Target, an acyl-ACP--UDP-N-acetylglucosamine O-acyltransferase from Lachnospiraceae (possibly just one domain): MKEYEVIQEITNACGGSNVPQTTITEMELEDIEAYVKSKHPKDFDRAVREEMEDGGVKYTLALGAVTYKYVFNEI

Starting binder, a 117-residue nanobody: DVQLVESGGGVVQPGGSLRLSCVASGYTLSSITMGWYRQAPGKEREKVAHITVFGTKSYADSAKGRFTISRDESKNTVYLQMNSLRPEDTAAYYCRALRFVGLETYWGQGTLVTVSS

Backbone model:
């Protein structure tokens, strides 16, 4: 188990607002990939993972008009 | 966009102290998460300290017990207090911010710290 700062950003181009919904939490996780898959079981194969310059890990799911982004920063 | 300006670097003797400052502009500290990184010549950049928007602090093993990260929201500033400095702490020190909207990383230009006898 490791502790993470987890940032989720949801952007909906069709919602009439360009302001994304952002949630920041701190949680213990054994497997950050499993966490993202649990949130998107049908679409996880479309997720793009990248290692950020600062050592954080980012997942992006572009699902039509809705894009989900997750950033995991180990604390 | 976020602009980060580091200051406080300089030349100090081993055992000395320095306080680095990183002033964020364009966003308040409540909308970004911040950390300190360093890079010595010929080495990879490494995390030194991180502070979350909730105030939770974490440190690299090399910094624990000697360095303290803190923030002052009224001045939109994050600090790194470095005590008991050693020659191996010599590096360019960079402030890093992650903007919550867009999840993009921003870096300052760096401030040089030299620890020499």
């Amino acid at each position: 188990m490791k502790e993470y700062e987890v940032i989720q950003e949801i952007t909906n181009a069709c919602g009439g607002s360009n302001v994304p919904q952002t949630t920041i939490t701190e949680m213990e996780l054994e497997d950050i990939e499993a966490y993202v898959k649990s949130k998107h079981p049908k679409d996880f194969d479309r997720a793009v993972r990248e290692e950020m310059e600062d050592g954080g890990v980012k997942y992006t799911l572009a699902l039509g008009a809705v894009t989900y982004k997750y950033v995991f920063n180990e604390i | 966009d976020v602009q980060l300006v580091e200051s406080g670097g300089g030349v100090v003797q081993p055992g000395g102290s320095l306080r680095l400052s990183c002033v964020a502009s364009g966003y308040t500290l409540s909308s970004i998460t911040m950390g300190w990184y360093r890079q010595a010549p010929g080495k990879e950049r490494e995390k030194v300290a991180h502070i979350t928007v909730f105030g939770t602090k974490s440190y690299a093993d090399s910094a624990k017990g000697r360095f303290t990260i803190s923030r002052d929201e009224s001045k939109n500033t994050v600090y790194l207090q470095m005590n008991s400095l050693r020659p191996e702490d010599t590096a360019a020190y960079y402030c890093r911010a992650l903007r919550f909207v867009g999840l993009e990383t921003y870096w300052g230009q760096g401030t040089l710290v030299t620890v020499s006898s």

The site lies mostly on the target's strands, where hydrophobic I7, I24 and V71 sit among acidic E5, E9 and E26. Its loops add P20, E53, D54 and I75. The nanobody meets this surface with all three CDR loops and some framework residues, numbered sequentially here instead of by an antibody scheme.

Every structure and every effect on binding below is a computer prediction, not a measurement. Each design adds swaps to the reference, meaning the best binder so far.

Problem: What do T52D and L103F do to the starting binder?

Solution: The design underperforms badly in silico and has no reliable pose. In the reference, CDR2's T52 hydrogen-bonds to the target's E26 and rests against E5, so aspartate probably brings charge repulsion. CDR3's L103 nestles against the target's I7, E9, K69 and V71, where a ring may not fit.

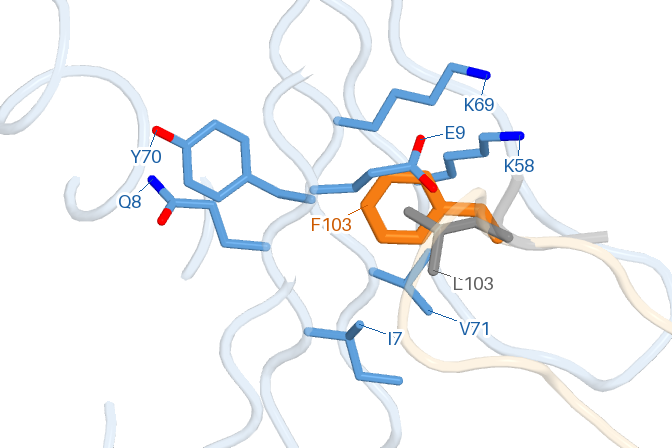
L103F laid onto the earlier pose near the target's I7, K69 and V71, with the old side chain gray, the new one orange and target residues blue. These views use one predicted model apiece and draw its polar contacts as dashes; the text counts only contacts that most of the models share.

Problem: How does the binder take T56G, F100L and T105S?

Solution: The modelled interface deteriorates, leaving the pose uncertain. Glycine lacks the hydroxyl of CDR2's T56, which hydrogen-bonds to the target's E26. In CDR3, the swaps also alter F100, lying on the target's I7 and I24, and T105, which only grazes the target. Any of them could contribute.

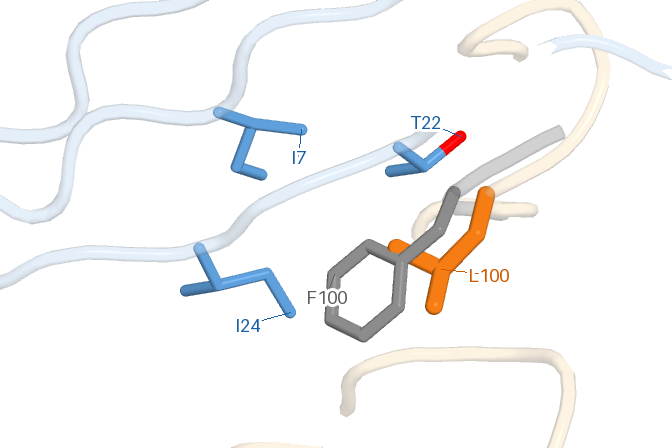
F100L beside the target's I7, T22 and I24.

Problem: What happens with T33R and T52S?

Solution: This pair underperforms in silico, with no dependable placement. CDR1's T33 hydrogen-bonds to the target's E5. Arginine complements that charge but may be too long for the space, while serine at 52 removes a methyl group from a residue touching the target's E5, E26 and I75.

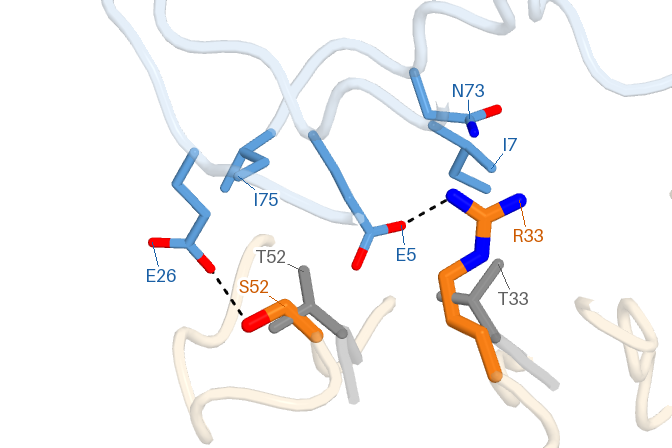
T33R and T52S near the target's E5, E26 and I75.

Problem: Where do T33S and V101T lead?

Solution: The modelled interface improves, and this becomes the reference. S33 keeps the hydrogen bond to the target's E5, suggesting that a small hydroxyl side chain is enough. CDR3's position 101 leaves the target's P20 and just brushes E9, and the binder's H50 loses contact with the target's N73. These contacts don't explain the gain.

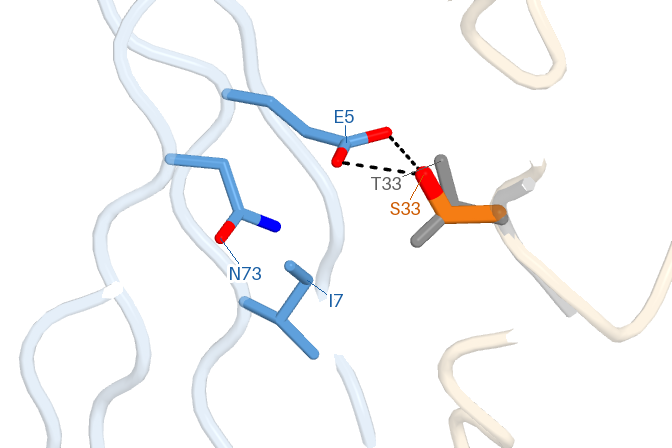
T33S with the target's E5, I7 and N73.

Problem: What comes of V53I, F54L and F100S?

Solution: The design performs about the same in silico, so the reference stays. In CDR2, I53 gains packing on the target's I7 and I24 and a backbone hydrogen bond to E5, while L54 keeps phenylalanine's contacts with I24 and E26. However, S100 only skims the hydrophobic patch, and the binder's H50 and T105 lose hydrogen bonds. Gains and losses may cancel.

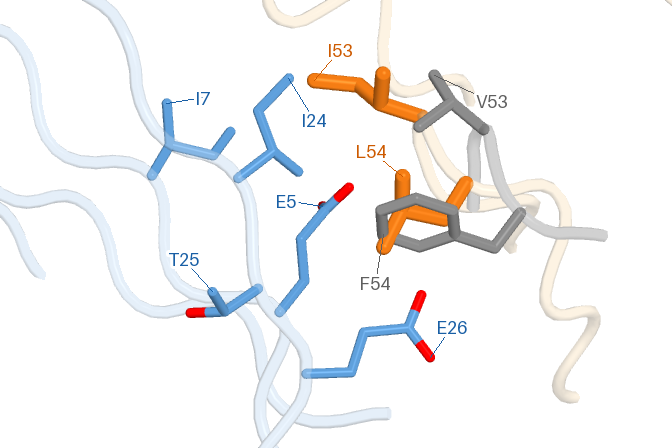
F54L and V53I near the target's E5, I7, I24 and E26.

Problem: How do R96D and F100L play out?

Solution: The modelled interface deteriorates. R96, in CDR3, forms a salt bridge with the target's D54, and aspartate replaces it with two negative charges close together. That is the likelier cause, since L100 still reaches the target's I7 and I24, although the binder's H50 and T105 also lose hydrogen bonds.

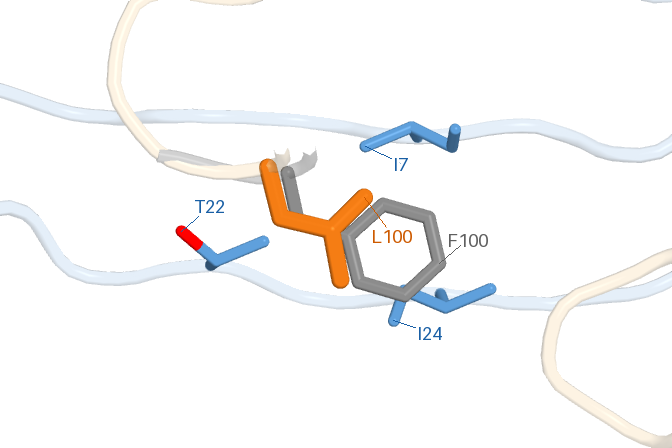
F100L against the target's I7, T22 and I24.

Problem: What is the effect of F54M and T101V?

Solution: The result underperforms the reference in silico. M54 still touches the target's E26 but lets go of I24, perhaps because a slender, flexible chain covers it less well. V101 regains the target's P20, while the binder's T105 loses its hydrogen bond to the target's D54. Neither swap is tested alone.

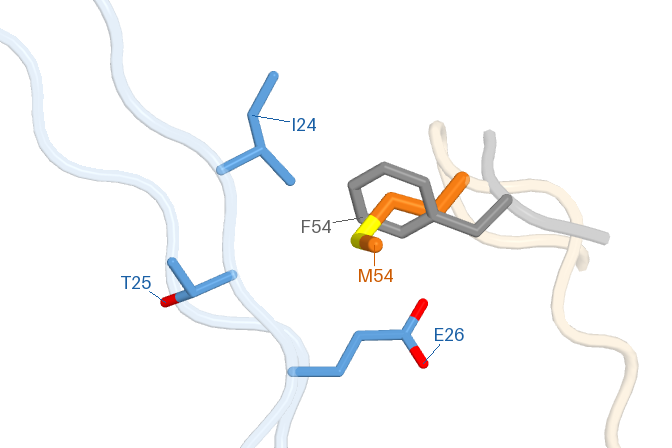
F54M beside the target's I24, T25 and E26.

Problem: How does CDR3 respond to R96P and G102R?

Solution: The modelled interface deteriorates sharply, and no trustworthy pose emerges. Proline cannot make the salt bridge to the target's D54, and it constrains the backbone. G102 hydrogen-bonds to the target's E9 through its own backbone, an arrangement that may depend on glycine's flexibility.

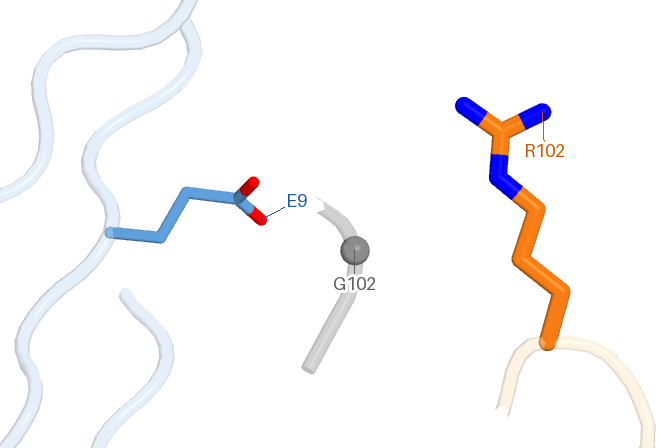
G102R laid onto the earlier pose by the target's E9.

Problem: What about F54I with L103V?

Solution: These swaps underperform by a wide margin in silico, with the pose unresolved. Both remain hydrophobic but branch right next to the backbone. Valine may be too short to span the target's I7, K69 and V71 as leucine does, and isoleucine may sit differently on I24.

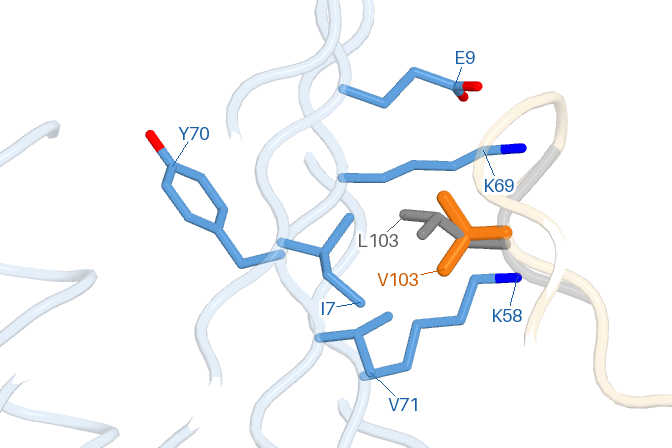
L103V among the target's I7, K69 and V71.

Problem: What follows from F54Y and T56I?

Solution: The modelled interface deteriorates severely, and the binder's position is unclear. Both reference residues touch the target's E26. Isoleucine cannot supply T56's hydrogen bond to that carboxylate, and tyrosine adds a hydroxyl that needs room and a partner. Either could be costly.

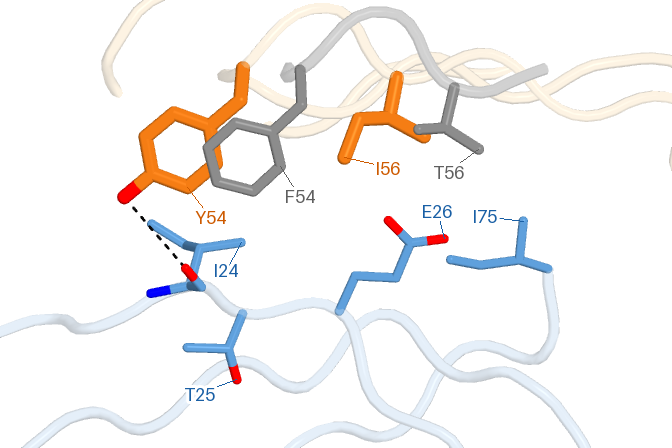
F54Y and T56I around the target's I24 and E26.

Problem: How do I32M, F100T and T101R fare?

Solution: The design outperforms the reference in silico and replaces it. T100 still packs on the target's I7 and I24, so a ring seems unnecessary. R101 reaches the target's P20, and its charge may suit this acidic surface, though it forms no salt bridge. The binder's V53 gains contacts with the target's E5 and I24. CDR1's position 32 has no lasting target contact before or after, and the credit cannot be divided.

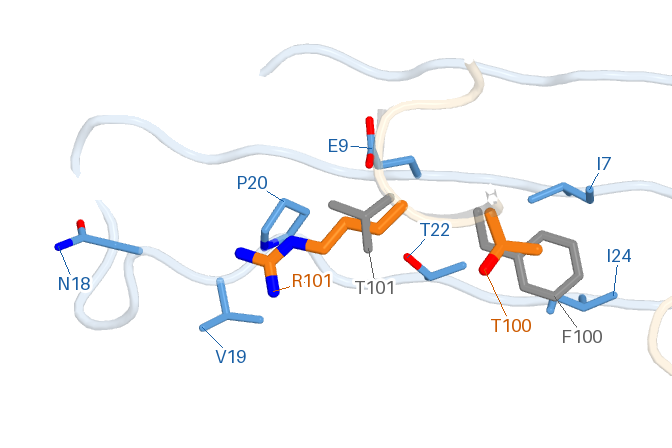
F100T and T101R near the target's I7, P20 and I24.

Problem: What do G102L and T105S bring?

Solution: The new design underperforms heavily in silico, without a settled pose. Leucine adds bulk where the binder's backbone meets the target's E9. T105 both hydrogen-bonds to and packs on the target's D54 in this reference, and serine may keep less of that fit.

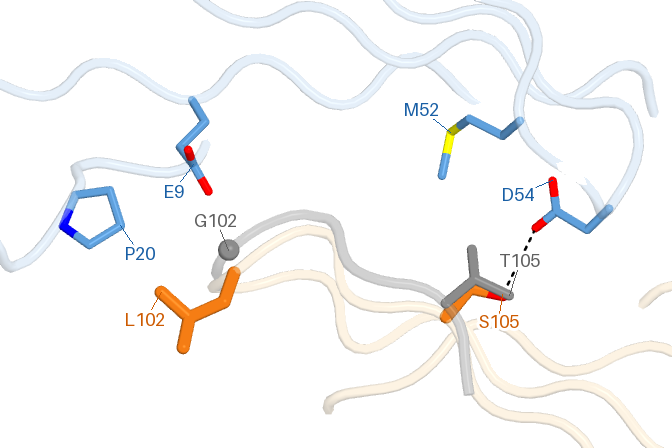
G102L and T105S with the target's E9, M52 and D54.

Problem: How do T52S, V53L and T105Q combine?

Solution: The modelled interface deteriorates greatly, and no pose can be trusted. Serine again trims T52, between the target's E5, E26 and I75. The longer side chains at 53 and 105 could disturb contacts with the target's I24 and D54, respectively.

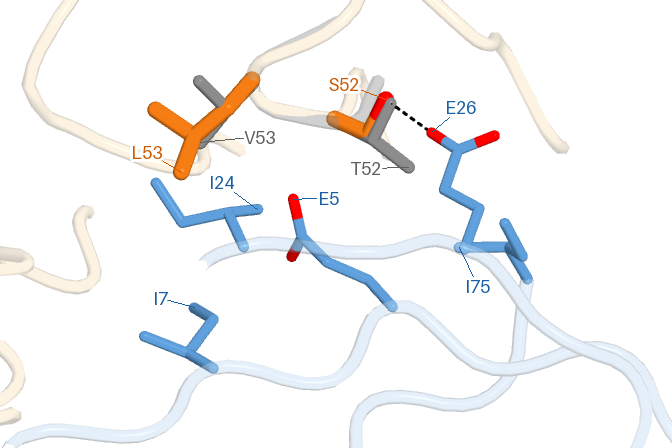
T52S and V53L near the target's E5, I24 and E26.

Problem: What happens with S58Q and L103Y?

Solution: In silico, the pair underperforms drastically and yields no clear pose. CDR2's S58 rests on the target's I75, and L103 on its I7, K69 and V71. Tyrosine is the stronger suspect, as both earlier designs replacing that leucine also lost their poses.

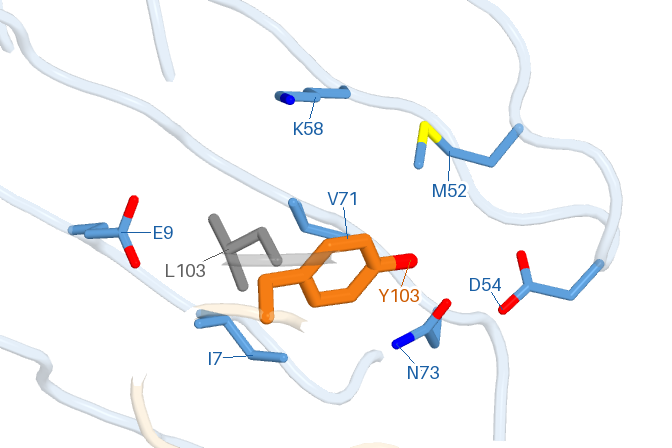
L103Y near the target's I7, K58 and V71.

Problem: Where do S33N, L98M and L103N take the binder?

Solution: The modelled interface deteriorates steeply, with placement again uncertain. CDR3's L98 and L103 both cover the target's I7 and V71. Methionine is more flexible there, and polar asparagine probably suits the patch poorly. N33 also enlarges the residue that bonds to the target's E5.

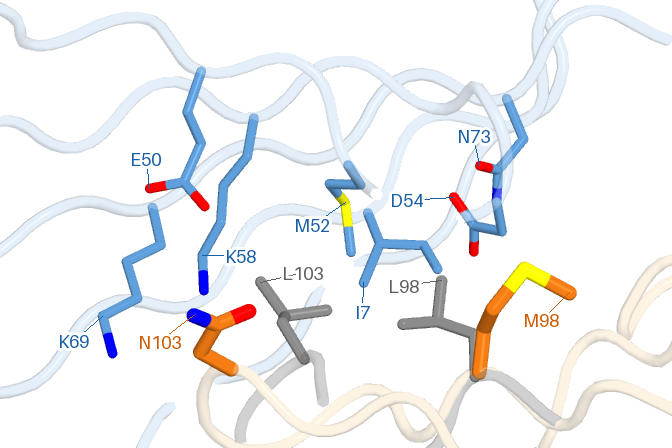
L103N and L98M laid onto the earlier pose near the target's I7, K58 and K69.

Problem: What is the result of F54L and S58R?

Solution: The modelled interface improves, giving a new reference. R58 keeps contact with the target's I75 and adds a salt bridge to E3, while L54 preserves packing on I24 and E26. The binder's H50 gains contact with the target's I75, though T105 loses its hydrogen bond. The salt bridge is a plausible cause, but no design isolates it.

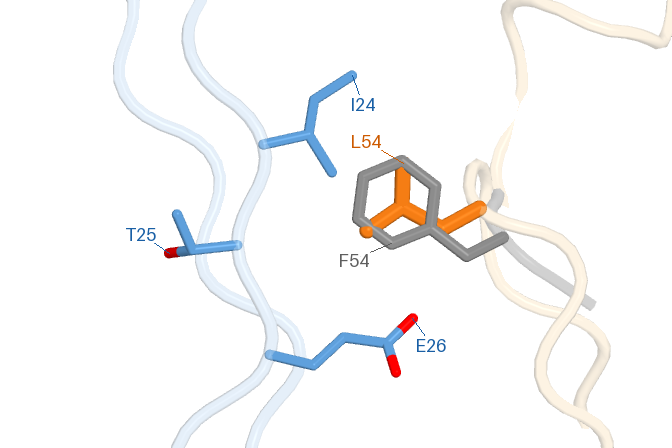
F54L beside the target's I24, T25 and E26.

Problem: How do H50Y and T56N work out?

Solution: The design underperforms by far in silico. Like histidine, Y50 in CDR2 touches the target's E5 and I75, and it adds a hydrogen bond to N73. N56 retains the bond to the target's E26. The contacts look richer and don't account for the decline.

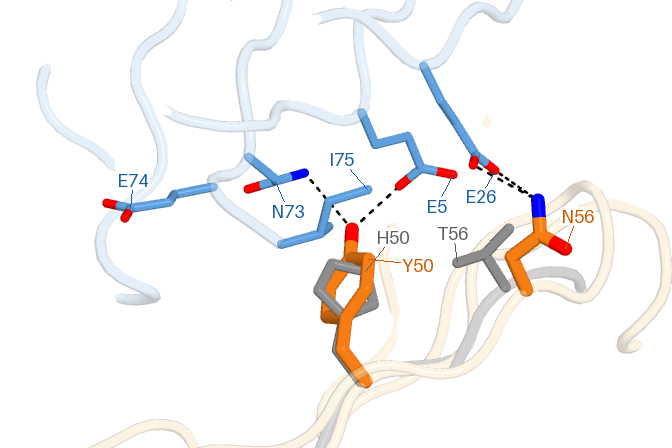
H50Y and T56N with the target's E5, E26, N73 and I75.

Problem: What do S33H, R58V and G102Q change?

Solution: The modelled interface deteriorates dramatically. V58 still touches the target's I75 but forfeits the E3 salt bridge. H33 bonds to the target's E5 and N73, while the binder's H50 loses its hold on E5 and I75, suggesting crowding. Q102 keeps the backbone bond to the target's E9, so any cost there is less visible.

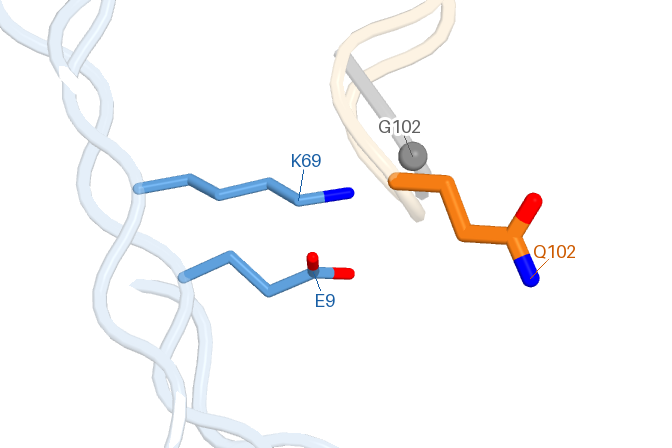
G102Q beside the target's E9 and K69.

Problem: How does the binder handle H50Y and V53K?

Solution: It underperforms strongly in silico. Y50 again adds a bond to the target's N73, and K53 keeps valine's contacts with E5 and I24. Elsewhere, the binder's L54 slips off the target's I24, and L103 loses its backbone bond to the target's K58. Tyrosine may shift the binder's seating, though it is never tested alone.

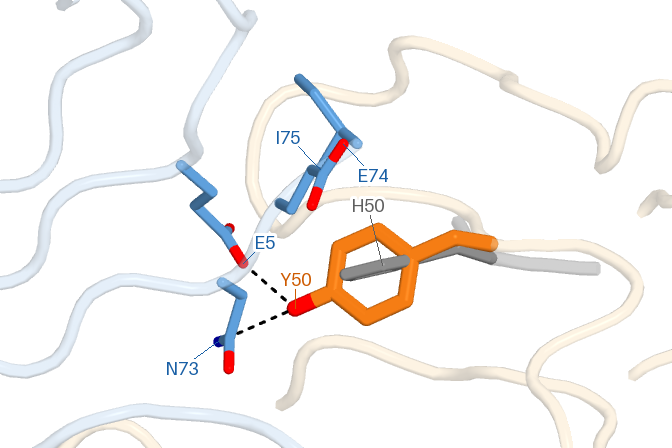
H50Y among the target's E5, N73 and I75.

The best design overall is the reference reached with F54L and S58R: DVQLVESGGGVVQPGGSLRLSCVASGYTLSSMSMGWYRQAPGKEREKVAHITVLGTKRYADSAKGRFTISRDESKNTVYLQMNSLRPEDTAAYYCRALRTRGLETYWGQGTLVTVSS

It carries I32M, T33S, F54L, S58R, F100T and V101R, far outperforms the start in silico, and has a confidently predicted interface.

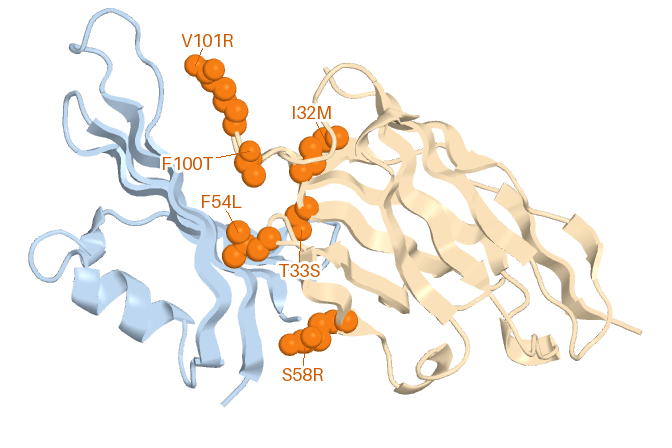
The whole final complex, target pale blue and binder pale orange, with side chains that differ from the start as orange spheres.

So what does this target want? For its acidic residues, the predictions favor positive charges and compact hydrogen-bonding side chains. The binder's R58 and R96 pair with the target's E3 and D54. Its S33 and H50 bond to the target's E5, and its T52 and T56 to E26. The framework's Y37, K47 and W107 hold the target's D54, E74 and E53, while the binder's E104 pairs with the target's K58.

On the hydrophobic patch, the predictions favor leucine at binder position 103 against the target's I7 and V71, with V53 and L54 over I24. Every design replacing L103 or its neighbor G102 fares far worse, though always alongside other swaps. Positions 100 and 101 appear more forgiving.

The predictions argue against acids at binder positions 52 and 96, larger residues at 33, tyrosine at 50 and giving up the threonines at 52 and 56. Extra contacts alone are no guarantee of a better modelled interface.